The surface covered by the binder was a patch of helices and neighbouring loops on an ArsR family transcriptional regulator from Staphylothermus, with greasy, aromatic and charged side chains lying close together. The binder was a nanobody. Every structure and every effect on binding described here was a computed estimate, and none was measured.

The target, possibly one domain of the full protein: MDIRRVLESENDPDKLLGDILRVLAMYRKLWVSEIISEIASLRKTLGEEEVGEEQVREALYKLMNENIVVGDRRTRTTFRGSVEEYLVELNITSDLANLINRDERLRKYLTEKYEALKQLSEK

The starting nanobody: DVQLVESGGGLVQPGGSLRLSCAASESIYSGGPAAWYRQGPGEQRELVAVILSVGLTVYADSVKGRFTISRDNAKNMVYLLMSNLRPEDTAVYYCNRGRDGPWGQGTQVTVSS

Co-folded model of the target and the binder:
Amino acid sequence: MDIRRVLESENDPDKLLGDILRVLAMYRKLWVSEIISEIASLRKTLGEEEVGEEQVREALYKLMNENIVVGDRRTRTTFRGSVEEYLVELNITSDLANLINRDERLRKYLTEKYEALKQLSEK
Amino acid sequence: DVQLVESGGGLVQPGGSLRLSCAASESIYSGGPAAWYRQGPGEQRELVAVILSVGLTVYADSVKGRFTISRDNAKNMVYLLMSNLRPEDTAVYYCNRGRDGPWGQGTQVTVSS
Repeated sequence: MDIRRVLESENDPDKLLGDILRVLAMYRKLWVSEIISEIASLRKTLGEEEVGEEQVREALYKLMNENIVVGDRRTRTTFRGSVEEYLVELNITSDLANLINRDERLRKYLTEKYEALKQLSEK
Repeated sequence: DVQLVESGGGLVQPGGSLRLSCAASESIYSGGPAAWYRQGPGEQRELVAVILSVGLTVYADSVKGRFTISRDNAKNMVYLLMSNLRPEDTAVYYCNRGRDGPWGQGTQVTVSS
């Protein structure tokens, strides 16, 4: 997989692969459900169409199969009890870190997201 | 529950320097994004800087070249080094960890002759 091409793509499915890399670069580890939620937030914040949950899962499995991300299947405690879910981490290399640090789409998302959080939030 | 405590504010002369600190309680996502905001007298709160655990930073235009955000992931600390301070930098400074993260109580920075 050409990571530079993926991060530069403006069209799905490569754009979605890039967006998964972006959200995992923001956080050290995310549950699959959190990746889905953050992708939805990213697309909404940038004024773009939503992506289906199954499309996100398919793209995520592609990244796992190519060892770009690492999934660890764990038991997660929720308000309804225990569920099994992958906890996912980006396998970051120095080349990937350099590409992420230059990524304008991620900078735009961060800027808009954090400007929207300027009011005090409830606990 | 994550709690944030800002510190390092104070009274300083124009051209001076201060280093703000943001301590957070431990969480499973301690490597997430961190941000500094400020709110001046009678003003809306504004973004100052954001930092990711991978090192990517974003700065407001008004502070570029004067302020540096940094983090120590092992200690779960975030810092804001403020240099060449101006009277218009006078504000309460707040740390935030982004989405659904808590706000701290803030630390007052006053830049005055």

Residues were numbered sequentially along each chain, without an antibody numbering scheme. At the start, the binder's CDR1 loop met target Met26 and Tyr27, CDR2 reached from Met26 to the helix bearing Leu106 and Leu110, and framework residues gathered around target Tyr114. Each variant was made from the best design so far, called the template, and compared with it. Mutations were always in the binder, and the contacts named for them belonged to the target.

The first variant, Pro33→Ser in CDR1, replaced a ring that rested on target Met26, Tyr27 and Tyr114. Scored against the target, it gave a predicted loss in affinity. Serine, which has the backbone NH that proline lacks, formed a main-chain hydrogen bond with Met26, but the pose shifted and binder Ala35 and Tyr37 loosened their hold on Tyr114. The new bond probably could not repay the lost nonpolar contact.

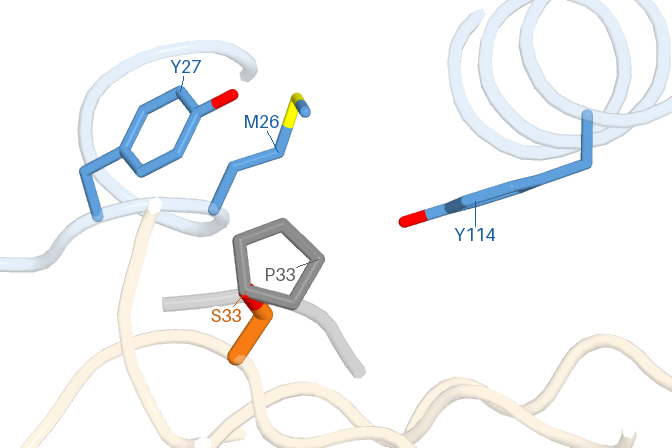
Pro33→Ser beside target Met26, Tyr27 and Tyr114, with the old side chain gray, the new one orange and target residues blue. Throughout, dashed lines are the polar contacts of just the one model drawn; only those that persist from model to model count as bonds in the text.

Gly55→Lys in CDR2 changed a residue that only grazed target Asn101. The computed outcome was strongly negative for binding. The lysine found no lasting partner and the nanobody adopted a different pose, perhaps because the loop needed glycine's small size or backbone freedom.

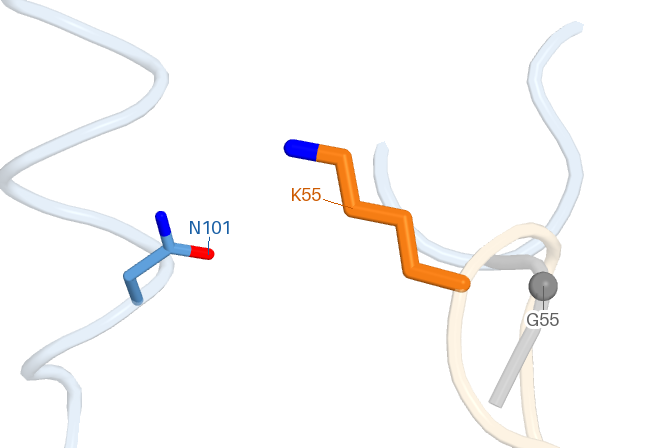
Gly55→Lys near target Asn101, with the old binder laid onto the new pose.

Next door, Leu56→Arg removed a leucine that lay against target Asn101, Leu106 and Arg107 and hydrogen-bonded to Asn101 through its backbone. The binder was predicted to lose much affinity relative to the template. It could not be placed reliably, though a positive charge would plausibly suit neither Leu106 nor Arg107.

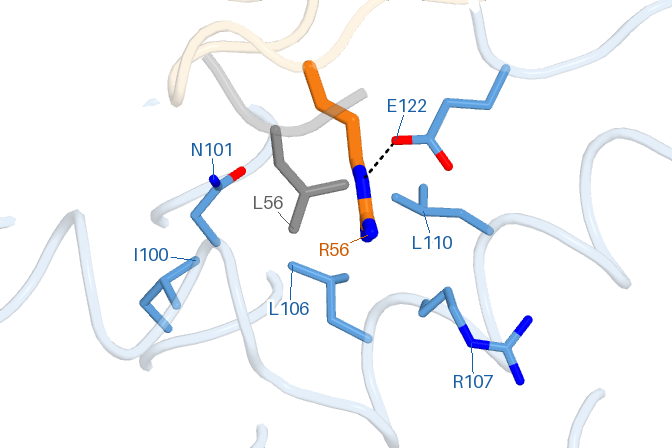
Leu56→Arg with target Asn101, Leu106, Arg107 and Leu110.

Tyr29→Ile, Gly31→Tyr and Gly32→Ile came together in CDR1. The tyrosine had no regular partner, while both glycines brushed target Met26 and Tyr27, and Gly31 also Arg28. The variant scored as a loss in predicted affinity. Tyr31 leaned on Arg28, Ile32 skimmed Met26 and Ile29 stayed free, contacts that did not explain the decline.

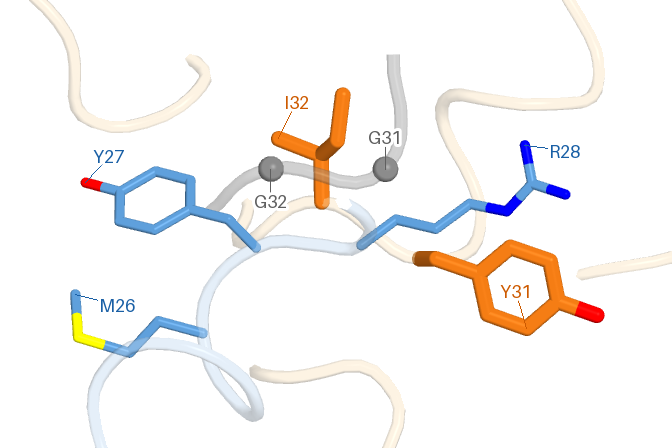
Gly31→Tyr and Gly32→Ile near target Met26, Tyr27 and Arg28.

Leu52→Ala shortened a CDR2 side chain that pressed on target Met26 and Leu110. The computed outcome was positive for binding, and this became the template. Alanine itself made only light contact, but binder Ser53 and Val54 gained main-chain hydrogen bonds to target Met26 and Ala25, respectively. The leucine had probably held the loop too far out for the backbones to pair.

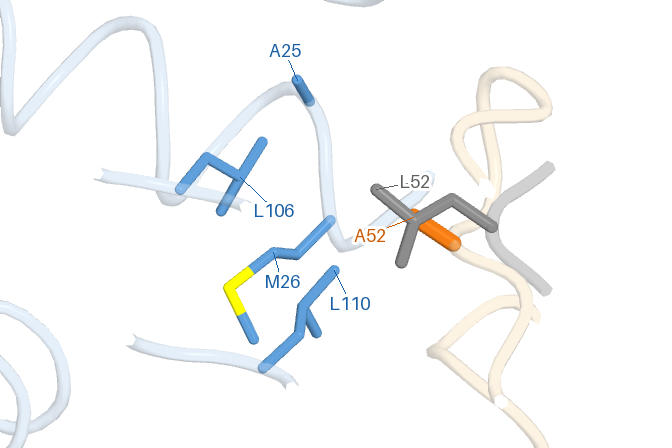
Leu52→Ala among target Ala25, Met26, Leu106 and Leu110.

Ala35→Asp, Leu56→Ile and Gly98→Pro were combined. Ala35 had touched target Tyr114, Leu56 had met Asn101 and Leu106, and Gly98 in CDR3 had grazed Tyr114 and Leu117. A large drop in affinity was predicted. Ile56 added contacts with Ile100 and Leu110, but Asp35 and Pro98 had no stable partners and the pose shifted. A carboxylate may have been unwelcome beside Tyr114, although no single mutation could be blamed.

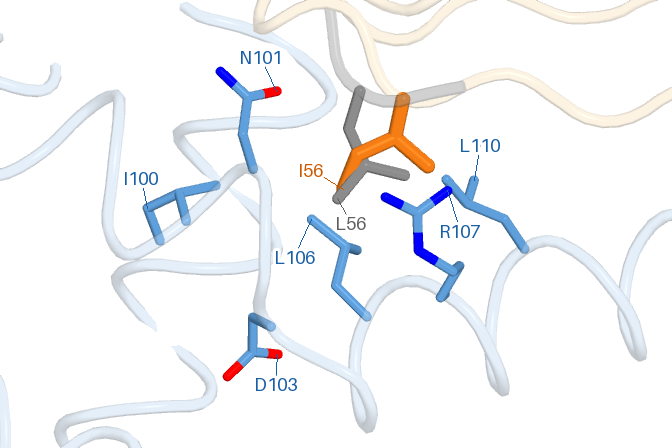
Leu56→Ile with target Ile100, Asn101, Leu106 and Leu110.

Tyr29→Phe, Pro33→Leu and Ser53→Phe spanned CDR1 and CDR2. Tyr29 had been free, Pro33 had contacted target Met26, Tyr27, Leu110 and Tyr114, and Ser53 had touched Tyr27 while bonding to the Met26 backbone. The variant showed a modelled gain in affinity, and all three mutations were carried forward. Both phenylalanines lay against Arg28, and Phe53 also covered Ala25 and kept the backbone bond. Leu33 met Tyr27 and made its own main-chain bond to Met26. The pose shifted, bringing binder Leu47 onto target Leu117 and Lys118. Aromatic rings pair well with arginine, which may have helped, but the credit belonged to the set.

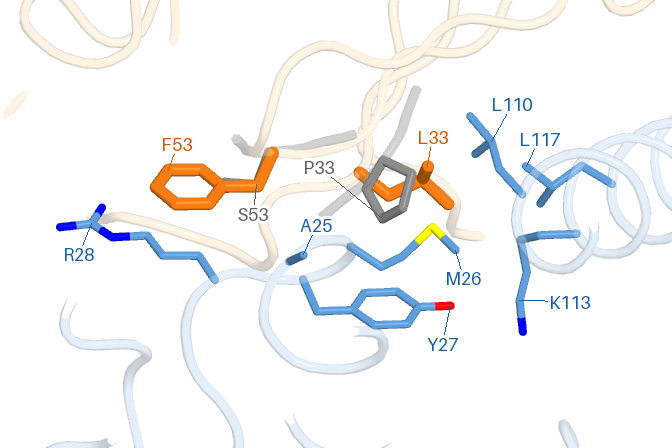
Ser53→Phe and Pro33→Leu with target Ala25, Met26, Tyr27 and Arg28.

Asp100→Glu lengthened a CDR3 residue that had no consistent contact. The computed outcome was flat for binding, and the template stayed. Glutamate just reached target Leu120, presumably too peripheral a contact to matter.

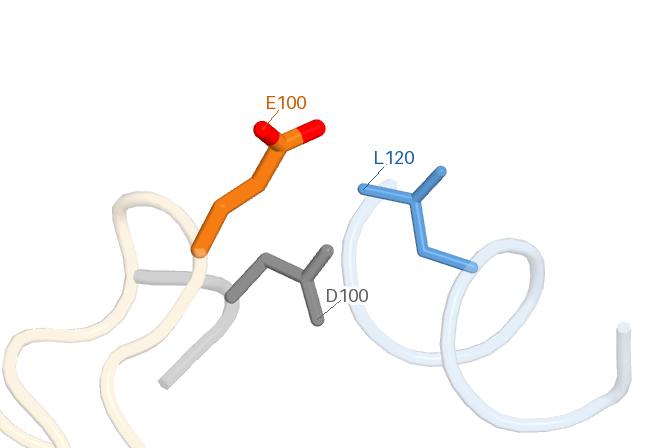
Asp100→Glu near target Leu120.

Val54→Ala trimmed a CDR2 residue that nestled against target Ala25, Ile100 and Asn101, with backbone hydrogen bonds to Ala25 and Asn101. The binder was expected to fall far below the template in affinity. Only the bond to Ala25 survived, and framework contacts with target Leu117, Lys118 and Ser121 also vanished. Unlike the leucine at 52, this valine apparently filled space that needed filling.

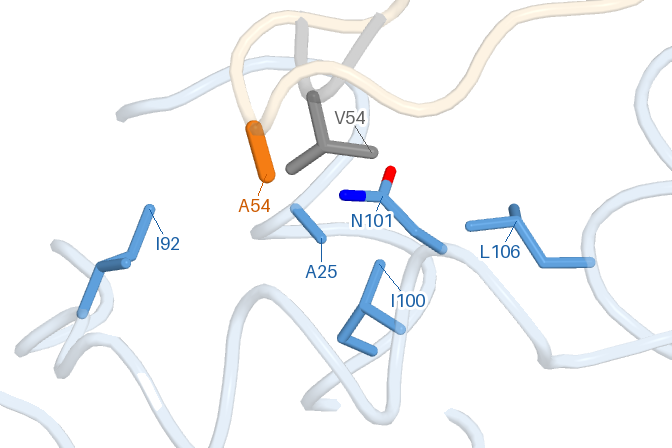
Val54→Ala among target Ala25, Ile92, Ile100 and Asn101.

Gly32→Leu, Leu33→Tyr and Phe53→Leu altered a glycine that skimmed target Met26 to Arg28 and both residues that bonded to the Met26 backbone. Predicted affinity fell steeply. No trustworthy pose emerged, so crowding around Met26 could only be suspected.

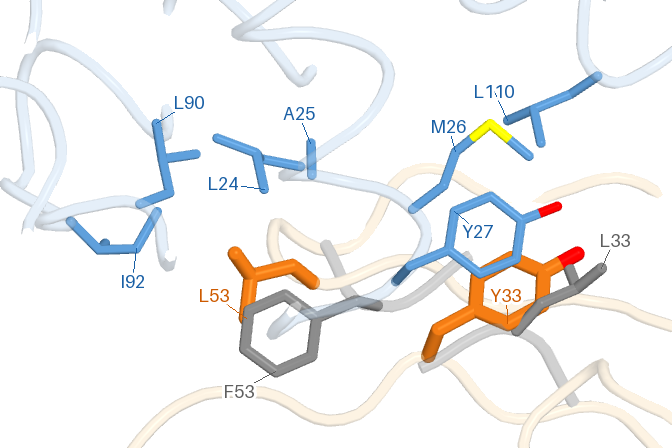
Phe53→Leu and Leu33→Tyr with target Ala25, Met26 and Tyr27.

Val58→Tyr enlarged a CDR2 residue that sat on target Leu110 and Tyr114. The calculation found about the same binding, and valine was retained. Tyrosine kept both partners and added Thr111, while binder Leu56 lost touch with target Asn101. There seemed to be room for a ring here, but no net reward.

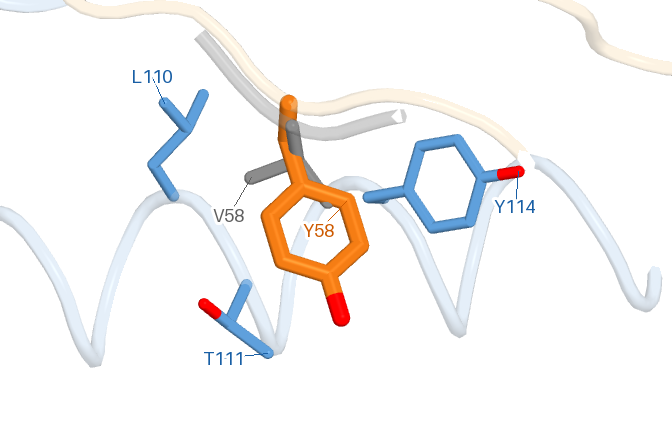
Val58→Tyr against target Leu110, Thr111 and Tyr114.

Phe53→Arg replaced the ring lying on target Ala25 and Arg28. A large loss in affinity relative to the template was predicted. Yet the arginine looked well connected, with a salt bridge to Glu89 and hydrogen bonds to the backbones of Leu24, Arg28 and Leu90. Framework contacts with target Leu117, Lys118 and Ser121 were lost, however, and the polar gains may not have covered the cost of stripping water from a charge near Arg28.

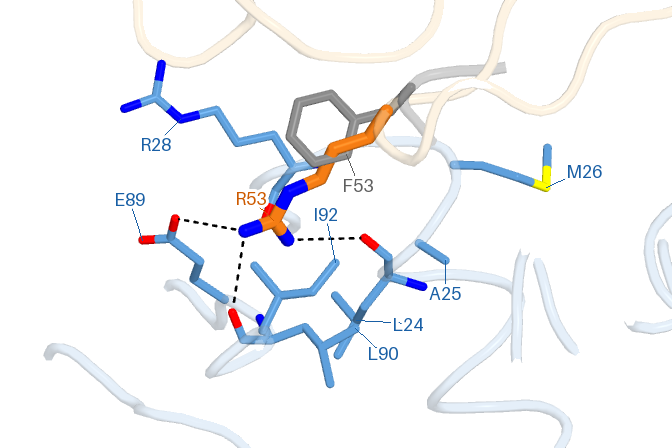
Phe53→Arg with target Leu24, Arg28, Glu89 and Leu90.

Gly31→Ile added a branched side chain in CDR1 where glycine had faintly touched target Tyr27. Scored against the target, it gave a predicted gain in affinity and became the template. Isoleucine only brushed Arg28, while binder Ser30 settled against that residue and binder Arg71 drew near it despite their like charges. The benefit may have come from shaping the loop, since the new direct contact hardly explained it.

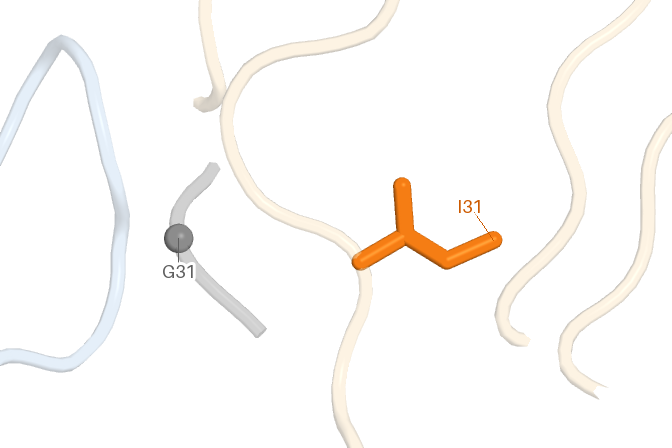
Gly31→Ile with the old binder laid onto the new pose, and no target residue close enough to be drawn.

Gly32→Met, Ala52→Val and Val58→Leu each added bulk. Gly32 had lightly met target Met26 to Arg28, Ala52 had sat on Met26 and Leu110, and Val58 on Leu110 and Tyr114. The computed outcome was sharply negative for binding. Met32 reached Tyr27 and Arg28 and Val52 kept its partners, but Leu58 lost Tyr114 and the pose shifted. This fitted a tight space at position 52 without isolating that cause.

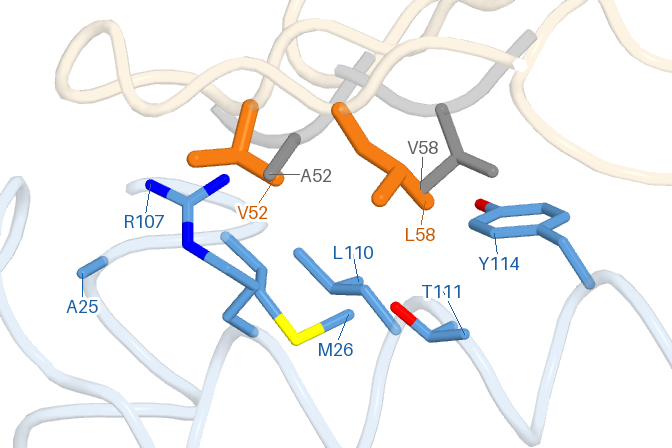
Val58→Leu and Ala52→Val with target Met26, Leu110 and Tyr114.

Gly32→Ser, Leu33→Arg and Ala52→Tyr changed three residues bordering target Met26, with Leu33 also touching Tyr27 and Lys113, and Ala52 touching Leu110. The binder was modelled as far weaker than the template, and its placement was uncertain. Arginine near Lys113 and a large ring at 52 were both plausible culprits.

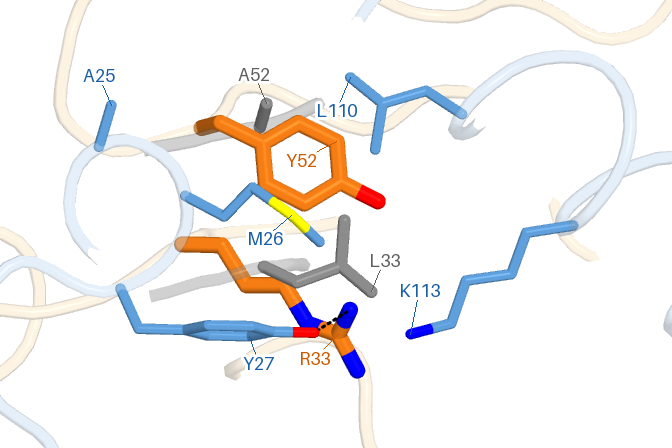
Leu33→Arg and Ala52→Tyr with target Met26, Tyr27, Leu110 and Lys113.

Leu33→Pro restored the original residue in place of a leucine that contacted target Met26, Tyr27 and Lys113. The variant scored as a loss in predicted affinity. Proline regained Leu110 and Tyr114 as the pose shifted, but the main-chain bond to Met26 disappeared. Together with the serine variant, this suggested that position 33 did best with both a backbone NH and a nonpolar side chain.

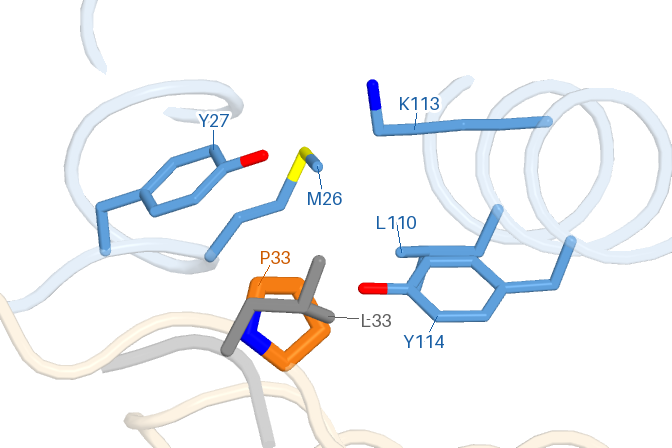
Leu33→Pro with target Met26, Tyr27, Leu110, Lys113 and Tyr114.

Phe53→Lys again exchanged the ring that covered target Ala25 and Arg28. The computed effect on binding was strongly negative. Main-chain bonds to Ala25 and Met26 persisted, but the lysine put its positive charge close to Arg28. As with arginine, a cation seemed a poor substitute for an aromatic face here.

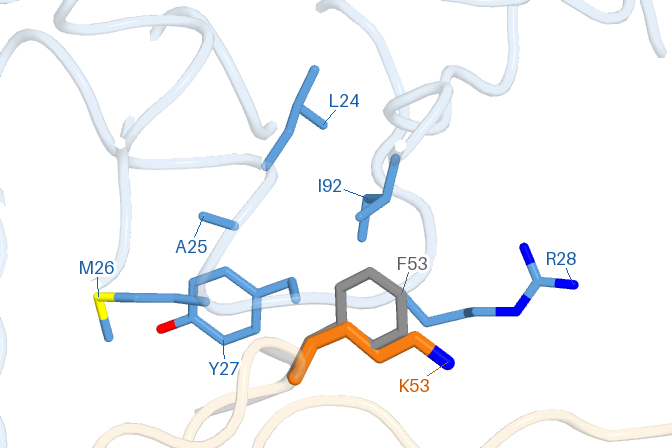
Phe53→Lys near target Ala25, Met26 and Arg28.

Ser30→Ile, Ile31→Gly and Val54→Ala were made together. The first two residues had bordered target Arg28, and Val54 had contacted Ala25, Ile100 and Asn101. The binder was expected to lose much of the template's affinity. Ile30 had no steady partner, and Ala54 held only Ala25. The result agreed with the single mutations that had favored isoleucine at 31 and valine at 54, leaving the effect of Ile30 unknown.

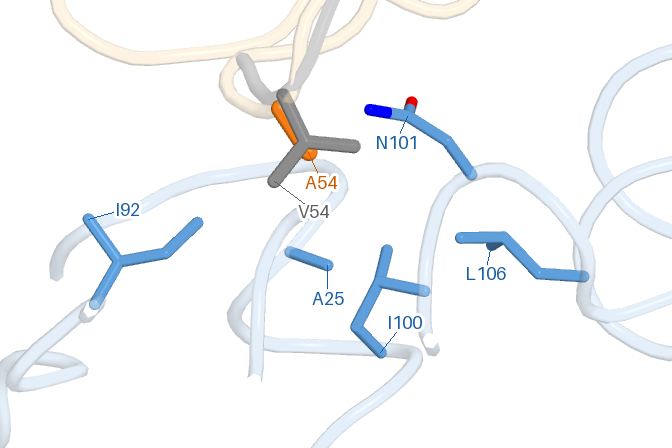
Val54→Ala with target Ala25, Ile100 and Asn101.

Gly32→His, Val50→Thr and Thr57→Val changed residues that had, in turn, skimmed target Met26 to Arg28, rested on Tyr114, and grazed Arg107 and Leu110. Predicted affinity dropped far below the template's. His32 met Tyr27 and the other two kept their partners, but binder Ser30, Ala52 and Phe53 lost their respective contacts with target Arg28, Leu110 and Ala25. The loops may have been unseated, though which mutation mattered was unresolved.

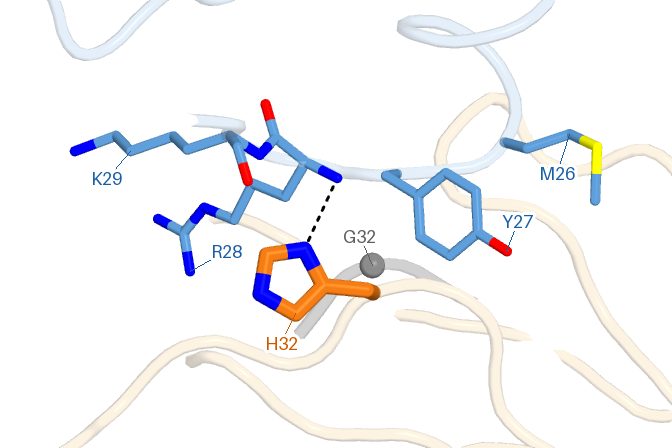
Gly32→His beside target Met26, Tyr27, Arg28 and Lys29.

The best design overall carried Tyr29→Phe, Gly31→Ile, Pro33→Leu, Leu52→Ala and Ser53→Phe. It was predicted to bind far better than the starting nanobody, with a confidently modelled interface.

Its sequence: DVQLVESGGGLVQPGGSLRLSCAASESIFSIGLAAWYRQGPGEQRELVAVIAFVGLTVYADSVKGRFTISRDNAKNMVYLLMSNLRPEDTAVYYCNRGRDGPWGQGTQVTVSS

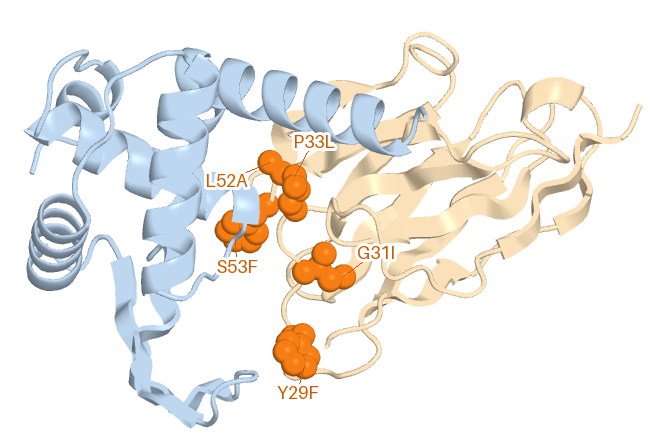
The whole final complex, with the target pale blue, the binder pale orange and side chains that differ from the start as orange spheres.

The predictions favored a binder that paired its backbone with target Ala25 and Met26, through positions 33, 53 and 54, and surrounded those bonds with nonpolar side chains of fitting size. That meant leucine at 33 against Tyr27, a small alanine at 52 by Met26 and Leu110, phenylalanine at 53 beside Arg28, and valine at 54 against Ile100 and Asn101. Isoleucine was preferred to glycine at 31. Binder Leu56 covered target Leu106, while Leu47, Val50 and Val58 surrounded target Tyr114, with tyrosine also tolerated at 58.

The predictions disfavored positive side chains at binder positions 53, 55 and 56, extra bulk at 52 and trimming at 54. Glycine looked the safest choice at 32, since every variant replacing it fared worse, although it was never mutated alone. Throughout, a close fit of the loops appeared to matter more than a longer list of contacts.